The binder covered a mixed surface of strands and loops on its target, a DUF4232 domain-containing protein from Actinokineospora: an exposed strand edge, a greasy N-terminal stretch, and neighbouring loops with arginines close by. All structures and binding changes here were computed, with nothing measured at the bench.

Target sequence: MWGTLFSAVALAAGLVSPAQADVVNQCTGQHLTGEIRNVEPGAGQRWATLRVRNASTAACLLNGYGTLQLTNQSGRPNPTNAVRIAPGRVRILLAPGAVADKTLHWGVIPGPGEPDQCQPPSTALKVTPPGSRTAVTVVFPFGSVCQGGRIEHSAFHTP

Starting minibinder, 92 residues: NNNADNATFSFTEEQLEEGRELFAEFMAANGGDREGAIRSMAKFLRSKGFEVLEIALLIFAALQPPDDSEVVSEEAMADFRKIYKLVKKTLQ

Backbone model:
Amino acid sequence: MWGTLFSAVALAAGLVSPAQADVVNQCTGQHLTGEIRNVEPGAGQRWATLRVRNASTAACLLNGYGTLQLTNQSGRPNPTNAVRIAPGRVRILLAPGAVADKTLHWGVIPGPGEPDQCQPPSTALKVTPPGSRTAVTVVFPFGSVCQGGRIEHSAFHTP
Amino acid sequence: NNNADNATFSFTEEQLEEGRELFAEFMAANGGDREGAIRSMAKFLRSKGFEVLEIALLIFAALQPPDDSEVVSEEAMADFRKIYKLVKKTLQ
Repeated sequence: MWGTLFSAVALAAGLVSPAQADVVNQCTGQHLTGEIRNVEPGAGQRWATLRVRNASTAACLLNGYGTLQLTNQSGRPNPTNAVRIAPGRVRILLAPGAVADKTLHWGVIPGPGEPDQCQPPSTALKVTPPGSRTAVTVVFPFGSVCQGGRIEHSAFHTP
Repeated sequence: NNNADNATFSFTEEQLEEGRELFAEFMAANGGDREGAIRSMAKFLRSKGFEVLEIALLIFAALQPPDDSEVVSEEAMADFRKIYKLVKKTLQ
């Protein structure tokens, strides 16, 4: 039965430029820009949206979760334990200028045995798209990620 | 309706499974001729309002073996480009 395929398909008019429509690559960190938006606090928890934009002139595939790495002010890695959450993988084609989102969730309360500061504050999140050798560095002005840098993230999805 | 970002296309795992089932039907109808099945499926999807790149993505994804890998091999990307060219030519 084809109900979900036909009822769920967005009828987006072809905004992919004709010249770049014949060339499709996987999205790389060099092709993307990123920002973290809509940070919502809770009882010791933070929810946010990571938005990436295809800043290149060619359409690109963005399929899945990729990887995340927290970094401190000096650009060095902080402990990071990226944990996959829903929504899961969809197959995404990003036209030039198009965006995709990823849900982020992390805690700011120390876990058992952690010091009060948890770990050194992070100032950036390196986001590596699925299949890419390069990352996009996103400003992360939210301090320390507790519980050993545990950060839950969804797969990339449409906004 | 996306104001600035209306060119993002995506398919869920459920939609991909429906696409695989649909492709299997076109394969049977075309006697196992892969290119014939692609052309037939492309025309059908176009009649349902899908755009050329959207159709090519669905057919490409439906033809990939199931796995947990997020990495699309260079061979798979070449296949996508071939599928896209065939779909575009068919729907001109």

In the starting model, the binder's strand paired with target Arg91 and Leu93, and its first two helices lay against target Trp2 to Phe6. A long binder loop reached target Gly64 to Gly66, while the last helix covered target Ala21 to Asn25. Each trial was compared with the parent sequence, meaning the best design up to that point.

## Trial 1: Phe9Ile, Gln15Val and Glu70Leu

Binder Phe9 had rested on target Ala12 and Leu93, and Gln15 had hydrogen-bonded to the backbone of target Thr4. Binder Glu70 had bonded to the backbone of target Tyr65 and Gly66 and formed a salt bridge with Arg84. Binding-wise, the triple variant was predicted to be severely impaired. It had no reliable placement on the target, and the loss could not be pinned on any one edit.

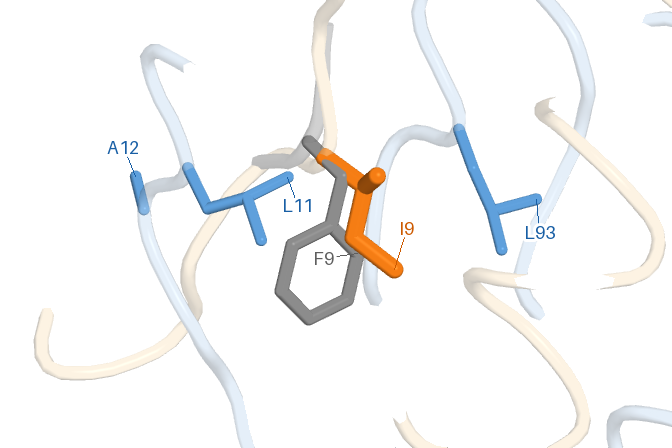
Phe9Ile with the old side chain in gray, the new one in orange, and target Leu11, Ala12 and Leu93 in blue. The close-ups each come from a single predicted structure, whose polar contacts are dashed; the text goes by what most predictions agree on, which may be fewer bonds.

## Trial 2: Glu14Ile, Glu51Pro and Glu70Gln

Binder Glu14 had only grazed target Thr4, Glu51 had no regular partner, and Glu70 had its hydrogen bonds and salt bridge. In the prediction, this binder badly underperformed the parent sequence. Again no dependable complex emerged. Losing the charge facing target Arg84 was a plausible cause, though the other edits could have contributed.

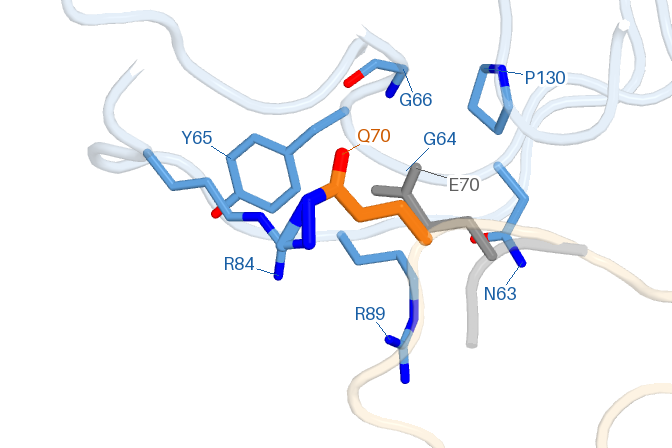
Glu70Gln with target Tyr65, Gly66, Arg84 and their neighbours.

## Trial 3: Phe9Tyr

Phe9, on the binder's strand, had touched target Ala12 and Leu93 while pairing with the Leu93 backbone. Against the target, the Phe9Tyr form was predicted to perform better than the parent sequence, and it was carried forward. Tyrosine kept both interactions with Leu93 but left Ala12, and binder Phe80 also reached Leu93. The added hydroxyl had no evident hydrogen-bond partner, so the benefit may have been indirect.

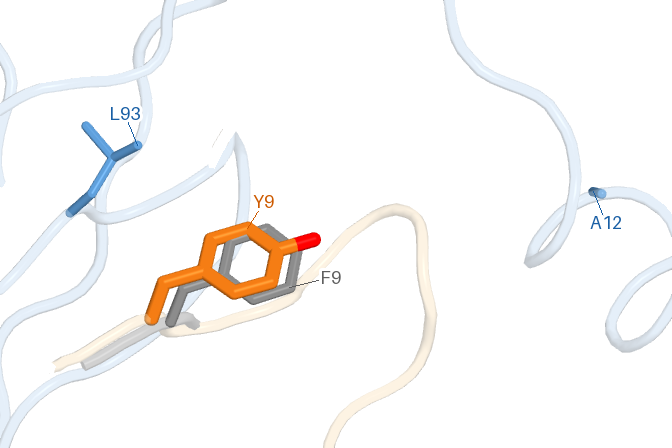
Phe9Tyr beside target Ala12 and Leu93.

## Trial 4: Leu53Val

Leu53, in the binder's third helix, had nestled against target Ala59 and Leu93. My read on the Leu53Val prediction: probably a large loss in affinity. Valine touched target Val16 and Leu93 but not Ala59, and binder Phe80 came off target Leu61 and Leu93. The shorter, beta-branched side chain apparently filled this hydrophobic patch poorly and disturbed the packing next door.

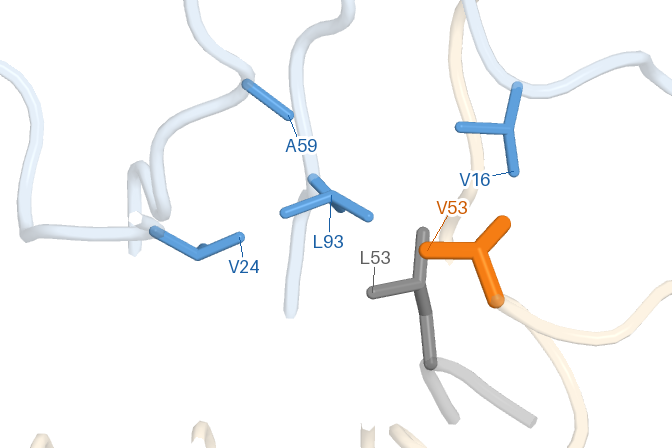
Leu53Val among target Val16, Val24, Ala59 and Leu93.

## Trial 5: Phe11Ser

Binder Phe11 had paired backbone to backbone with target Arg91. In modelled binding, the Phe11Ser variant was impaired. Serine preserved that bond, but Arg91 lost its salt bridge with binder Glu13 and its packing with binder Leu16. The ring's bulk may have helped position the start of the first helix.

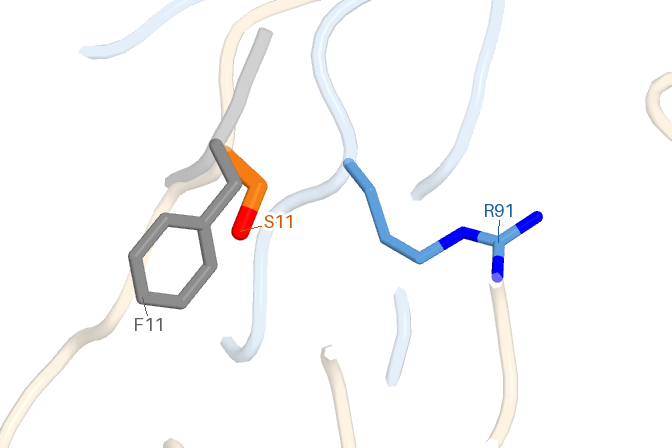
Phe11Ser next to target Arg91.

## Trial 6: Ala7Gly

Ala7, in the loop just before the binder's strand, had shared a backbone hydrogen bond with target Ala95. With Ala7Gly, the binder was computed to outperform the parent sequence by a wide margin, and the edit was kept. Glycine made the same bond, and no contacts were gained elsewhere, so the contacts did not explain the result. Perhaps glycine's wider range of backbone angles let the bond form with less strain.

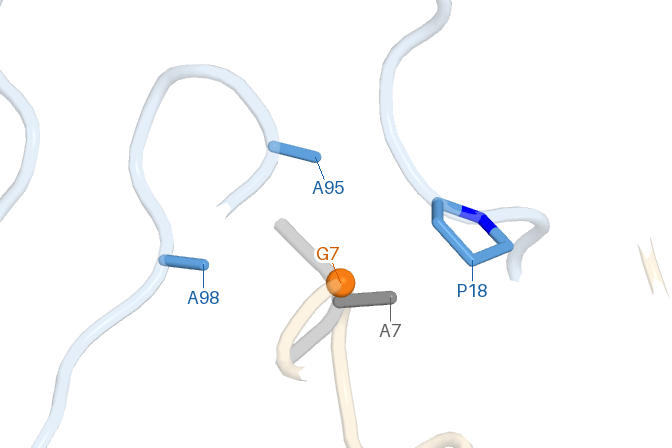
Ala7Gly near target Pro18, Ala95 and Ala98, with the old binder laid onto the new pose.

## Trial 7: Tyr9Trp

Binder Tyr9 now leaned on target Pro18 and still paired with the Leu93 backbone. The Tyr9Trp form was predicted to perform far worse against the target than the parent sequence. Tryptophan retained the backbone bond and traded Pro18 for packing on target Leu93 and Ala95. Its double ring may have been too bulky to sit comfortably along the strand edge.

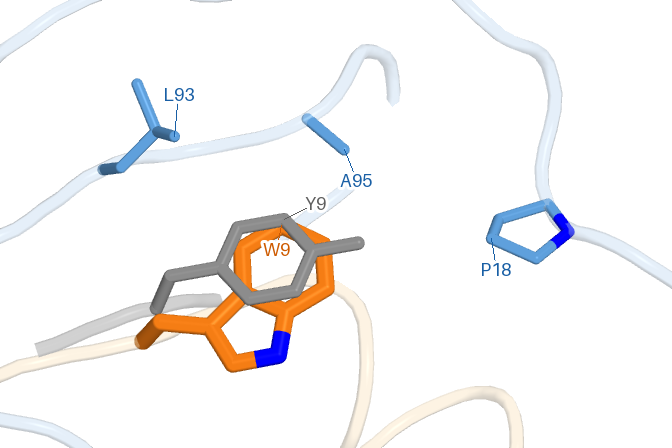
Tyr9Trp with target Pro18, Leu93 and Ala95.

## Trial 8: Asn1His

Asn1, at the binder's N-terminus, had just brushed target Ala8. My read on Asn1His as modelled: probably no real difference, and the parent sequence stayed. Histidine found no lasting contact, as might be expected of a loose chain end.

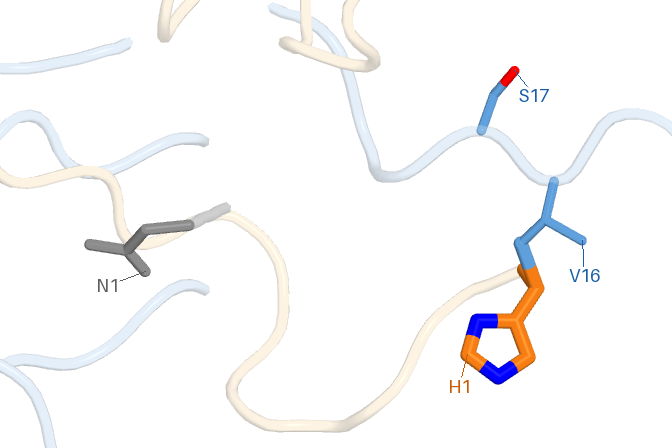
Asn1His near target Val16 and Ser17, with the old binder superimposed on the new pose.

## Trial 9: Tyr9Ile

This edit removed the binder ring that lay against target Pro18. Binding-wise, the Tyr9Ile variant came out heavily impaired in the prediction. Isoleucine packed against target Leu93 and paired with its backbone, but the Pro18 contact vanished, as did the backbone bond between binder Phe11 and target Arg91. Taken with the tryptophan result, this suggested that the site suited a single aromatic ring, and that hydrophobicity alone was not enough.

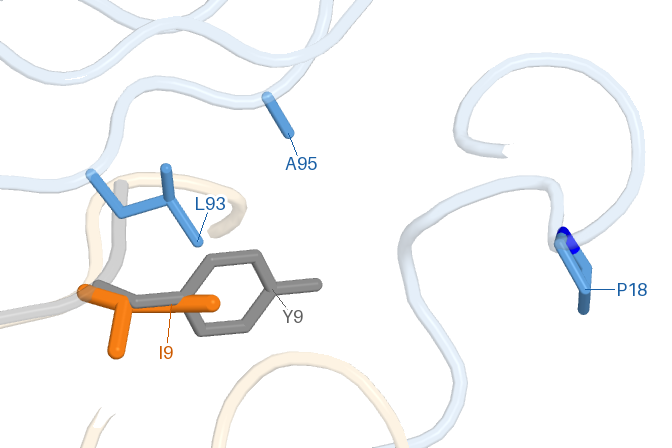
Tyr9Ile with target Pro18, Leu93 and Ala95.

## Trial 10: Glu70Leu

Binder Glu70 had sat against target Gly64 and Pro130, bonding to the Tyr65 and Gly66 backbone and pairing with Arg84. With Glu70Leu alone, the binder was predicted to fall far short of the parent sequence. No trustworthy bound arrangement was found. Leucine's side chain can neither accept hydrogen bonds nor balance an arginine, which likely explained the loss and could have sufficed to sink trial 1.

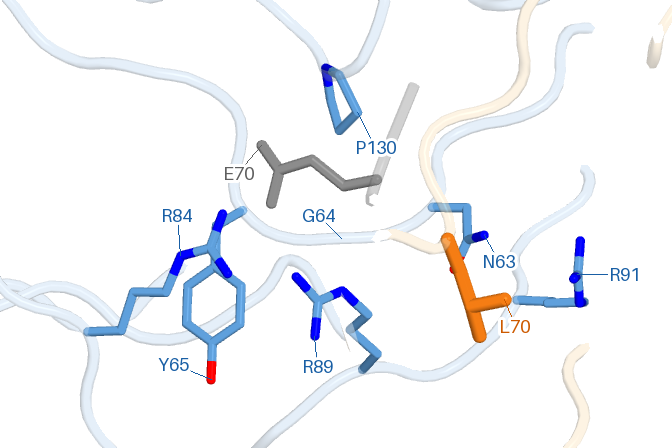
Glu70Leu with target Gly64, Tyr65, Arg84, Pro130 and nearby residues.

## Trial 11: Leu16Ile

Leu16, in the binder's first helix, had lain against target Arg91. Against the target, the Leu16Ile form was computed to do better, and it became the parent sequence. Isoleucine stayed on Arg91, while binder Thr12 picked up target Val90 and binder Glu25 left target Trp2. Moving the branch point may have seated the helix more favourably beside the paired strands.

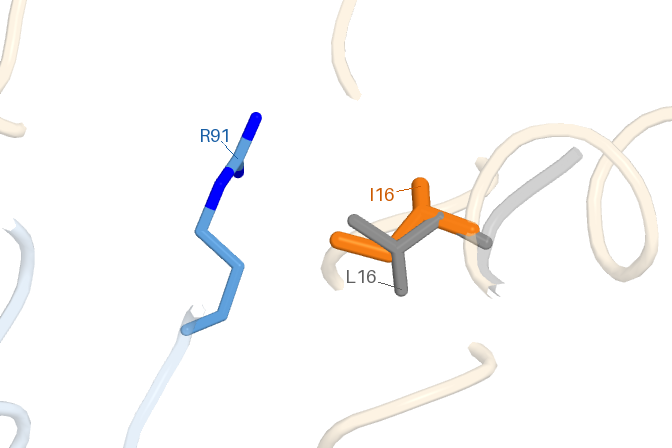
Leu16Ile beside target Arg91.

## Trial 12: Tyr84Leu

Tyr84, in the binder's last helix, had touched target Ala21 and Val24 and hydrogen-bonded to the Ala21 backbone. My read on Tyr84Leu: probably no real change in predicted affinity, and the edit was not kept. Leucine contacted target Asp22 instead. The tyrosine's ring and hydrogen bond therefore seemed replaceable.

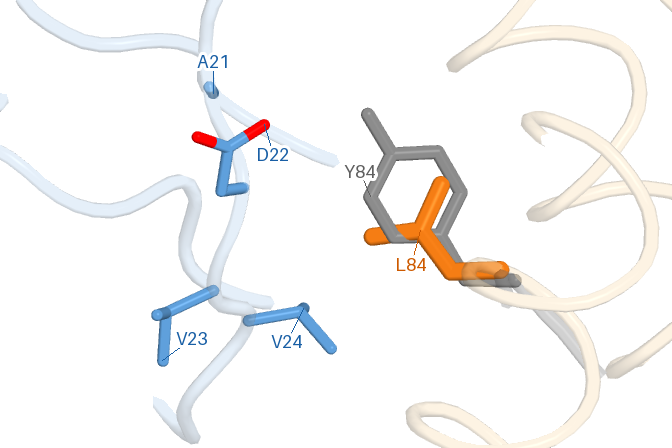
Tyr84Leu along target Ala21, Asp22, Val23 and Val24.

## Trial 13: Glu70His

Binder Glu70 still linked the backbone of target Tyr65 and Gly66 with target Arg84. Predicted binding of the Glu70His variant was greatly impaired. As with every other replacement here, the binder could not be placed with confidence. Histidine is polar but lacks a negative charge, so the site appeared to depend on the carboxylate itself.

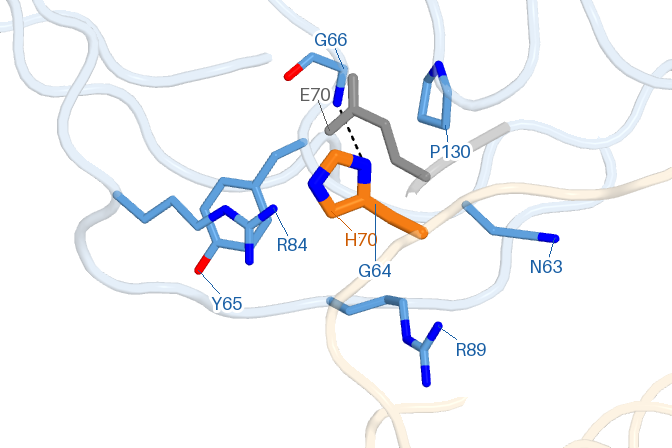
Glu70His with target Tyr65, Gly66, Arg84 and surrounding residues.

## Trial 14: Phe80Met

Phe80, in the binder's last helix, had covered target Val24, Leu61 and Leu93. With Phe80Met, the modelled binder performed like the parent sequence, which was retained. Methionine held on to Val24 and Leu93 but not Leu61, and contacts around the binder's strand shifted both ways. A flexible hydrophobic chain seemed an adequate stand-in for the ring.

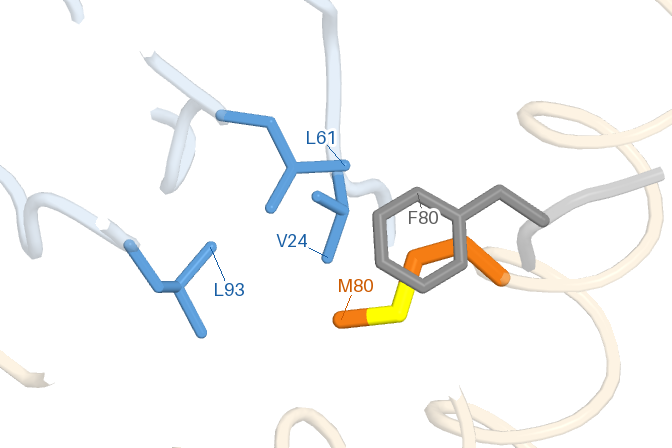
Phe80Met with target Val24, Leu61 and Leu93.

## Trial 15: Asp5Lys, Glu13Asp and Lys43Arg

Binder Asp5, in the opening loop, and Lys43, in the second helix, had made no consistent target contact. Glu13, in the first helix, had formed salt bridges with target Arg89 and Arg91. Against the target, this form was predicted to perform better than the parent sequence, and all three edits were kept. Asp13 bridged only to Arg89, while Lys5 and Arg43 remained unengaged. Elsewhere, binder Thr8 gained target Thr158 and binder Arg81 gained target Val23, but binder Thr12 left target Val90. These contacts gave no clear explanation, and no single edit could be credited.

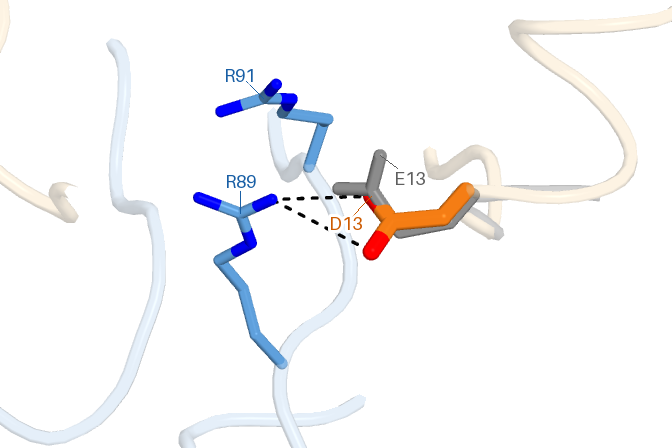
Glu13Asp with target Arg89 and Arg91, the old binder overlaid on the new pose.

## The best design and what the predictions favored

The trial 15 design was the overall best, with predicted binding far better than the start. It carried Asp5Lys, Ala7Gly, Phe9Tyr, Glu13Asp, Leu16Ile and Lys43Arg.

Final sequence: NNNAKNGTYSFTDEQIEEGRELFAEFMAANGGDREGAIRSMARFLRSKGFEVLEIALLIFAALQPPDDSEVVSEEAMADFRKIYKLVKKTLQ

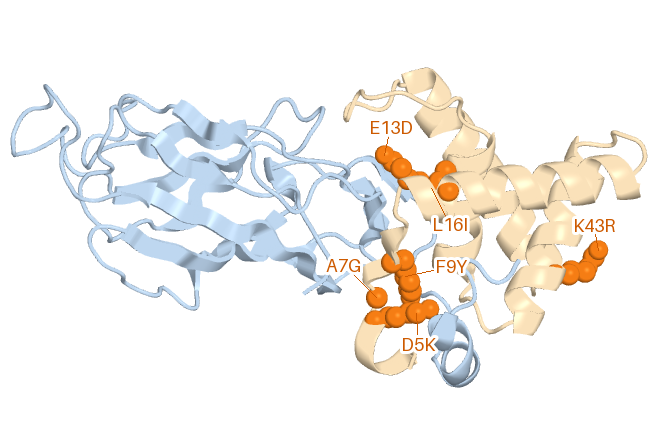
The whole final complex, with the target in pale blue, the binder in pale orange, and side chains that differ from the start as orange spheres.

The predictions favored a binder that paired its backbone with target Ala95, Leu93 and Arg91 through positions 7, 9 and 11. The preferred residues there were glycine, tyrosine and phenylalanine, with isoleucine at binder position 16 resting on Arg91. They also favored leucine at 53 against target Ala59 and Leu93, and glutamate at 70 to meet target Arg84 and the Tyr65 and Gly66 backbone. Either acidic residue at binder position 13 could pair with target Arg89.

Binder positions 1, 80 and 84 each tolerated the one replacement tried. The edits to avoid, by these predictions, were tryptophan or isoleucine at 9, serine at 11, valine at 53, and removing the carboxylate at 70.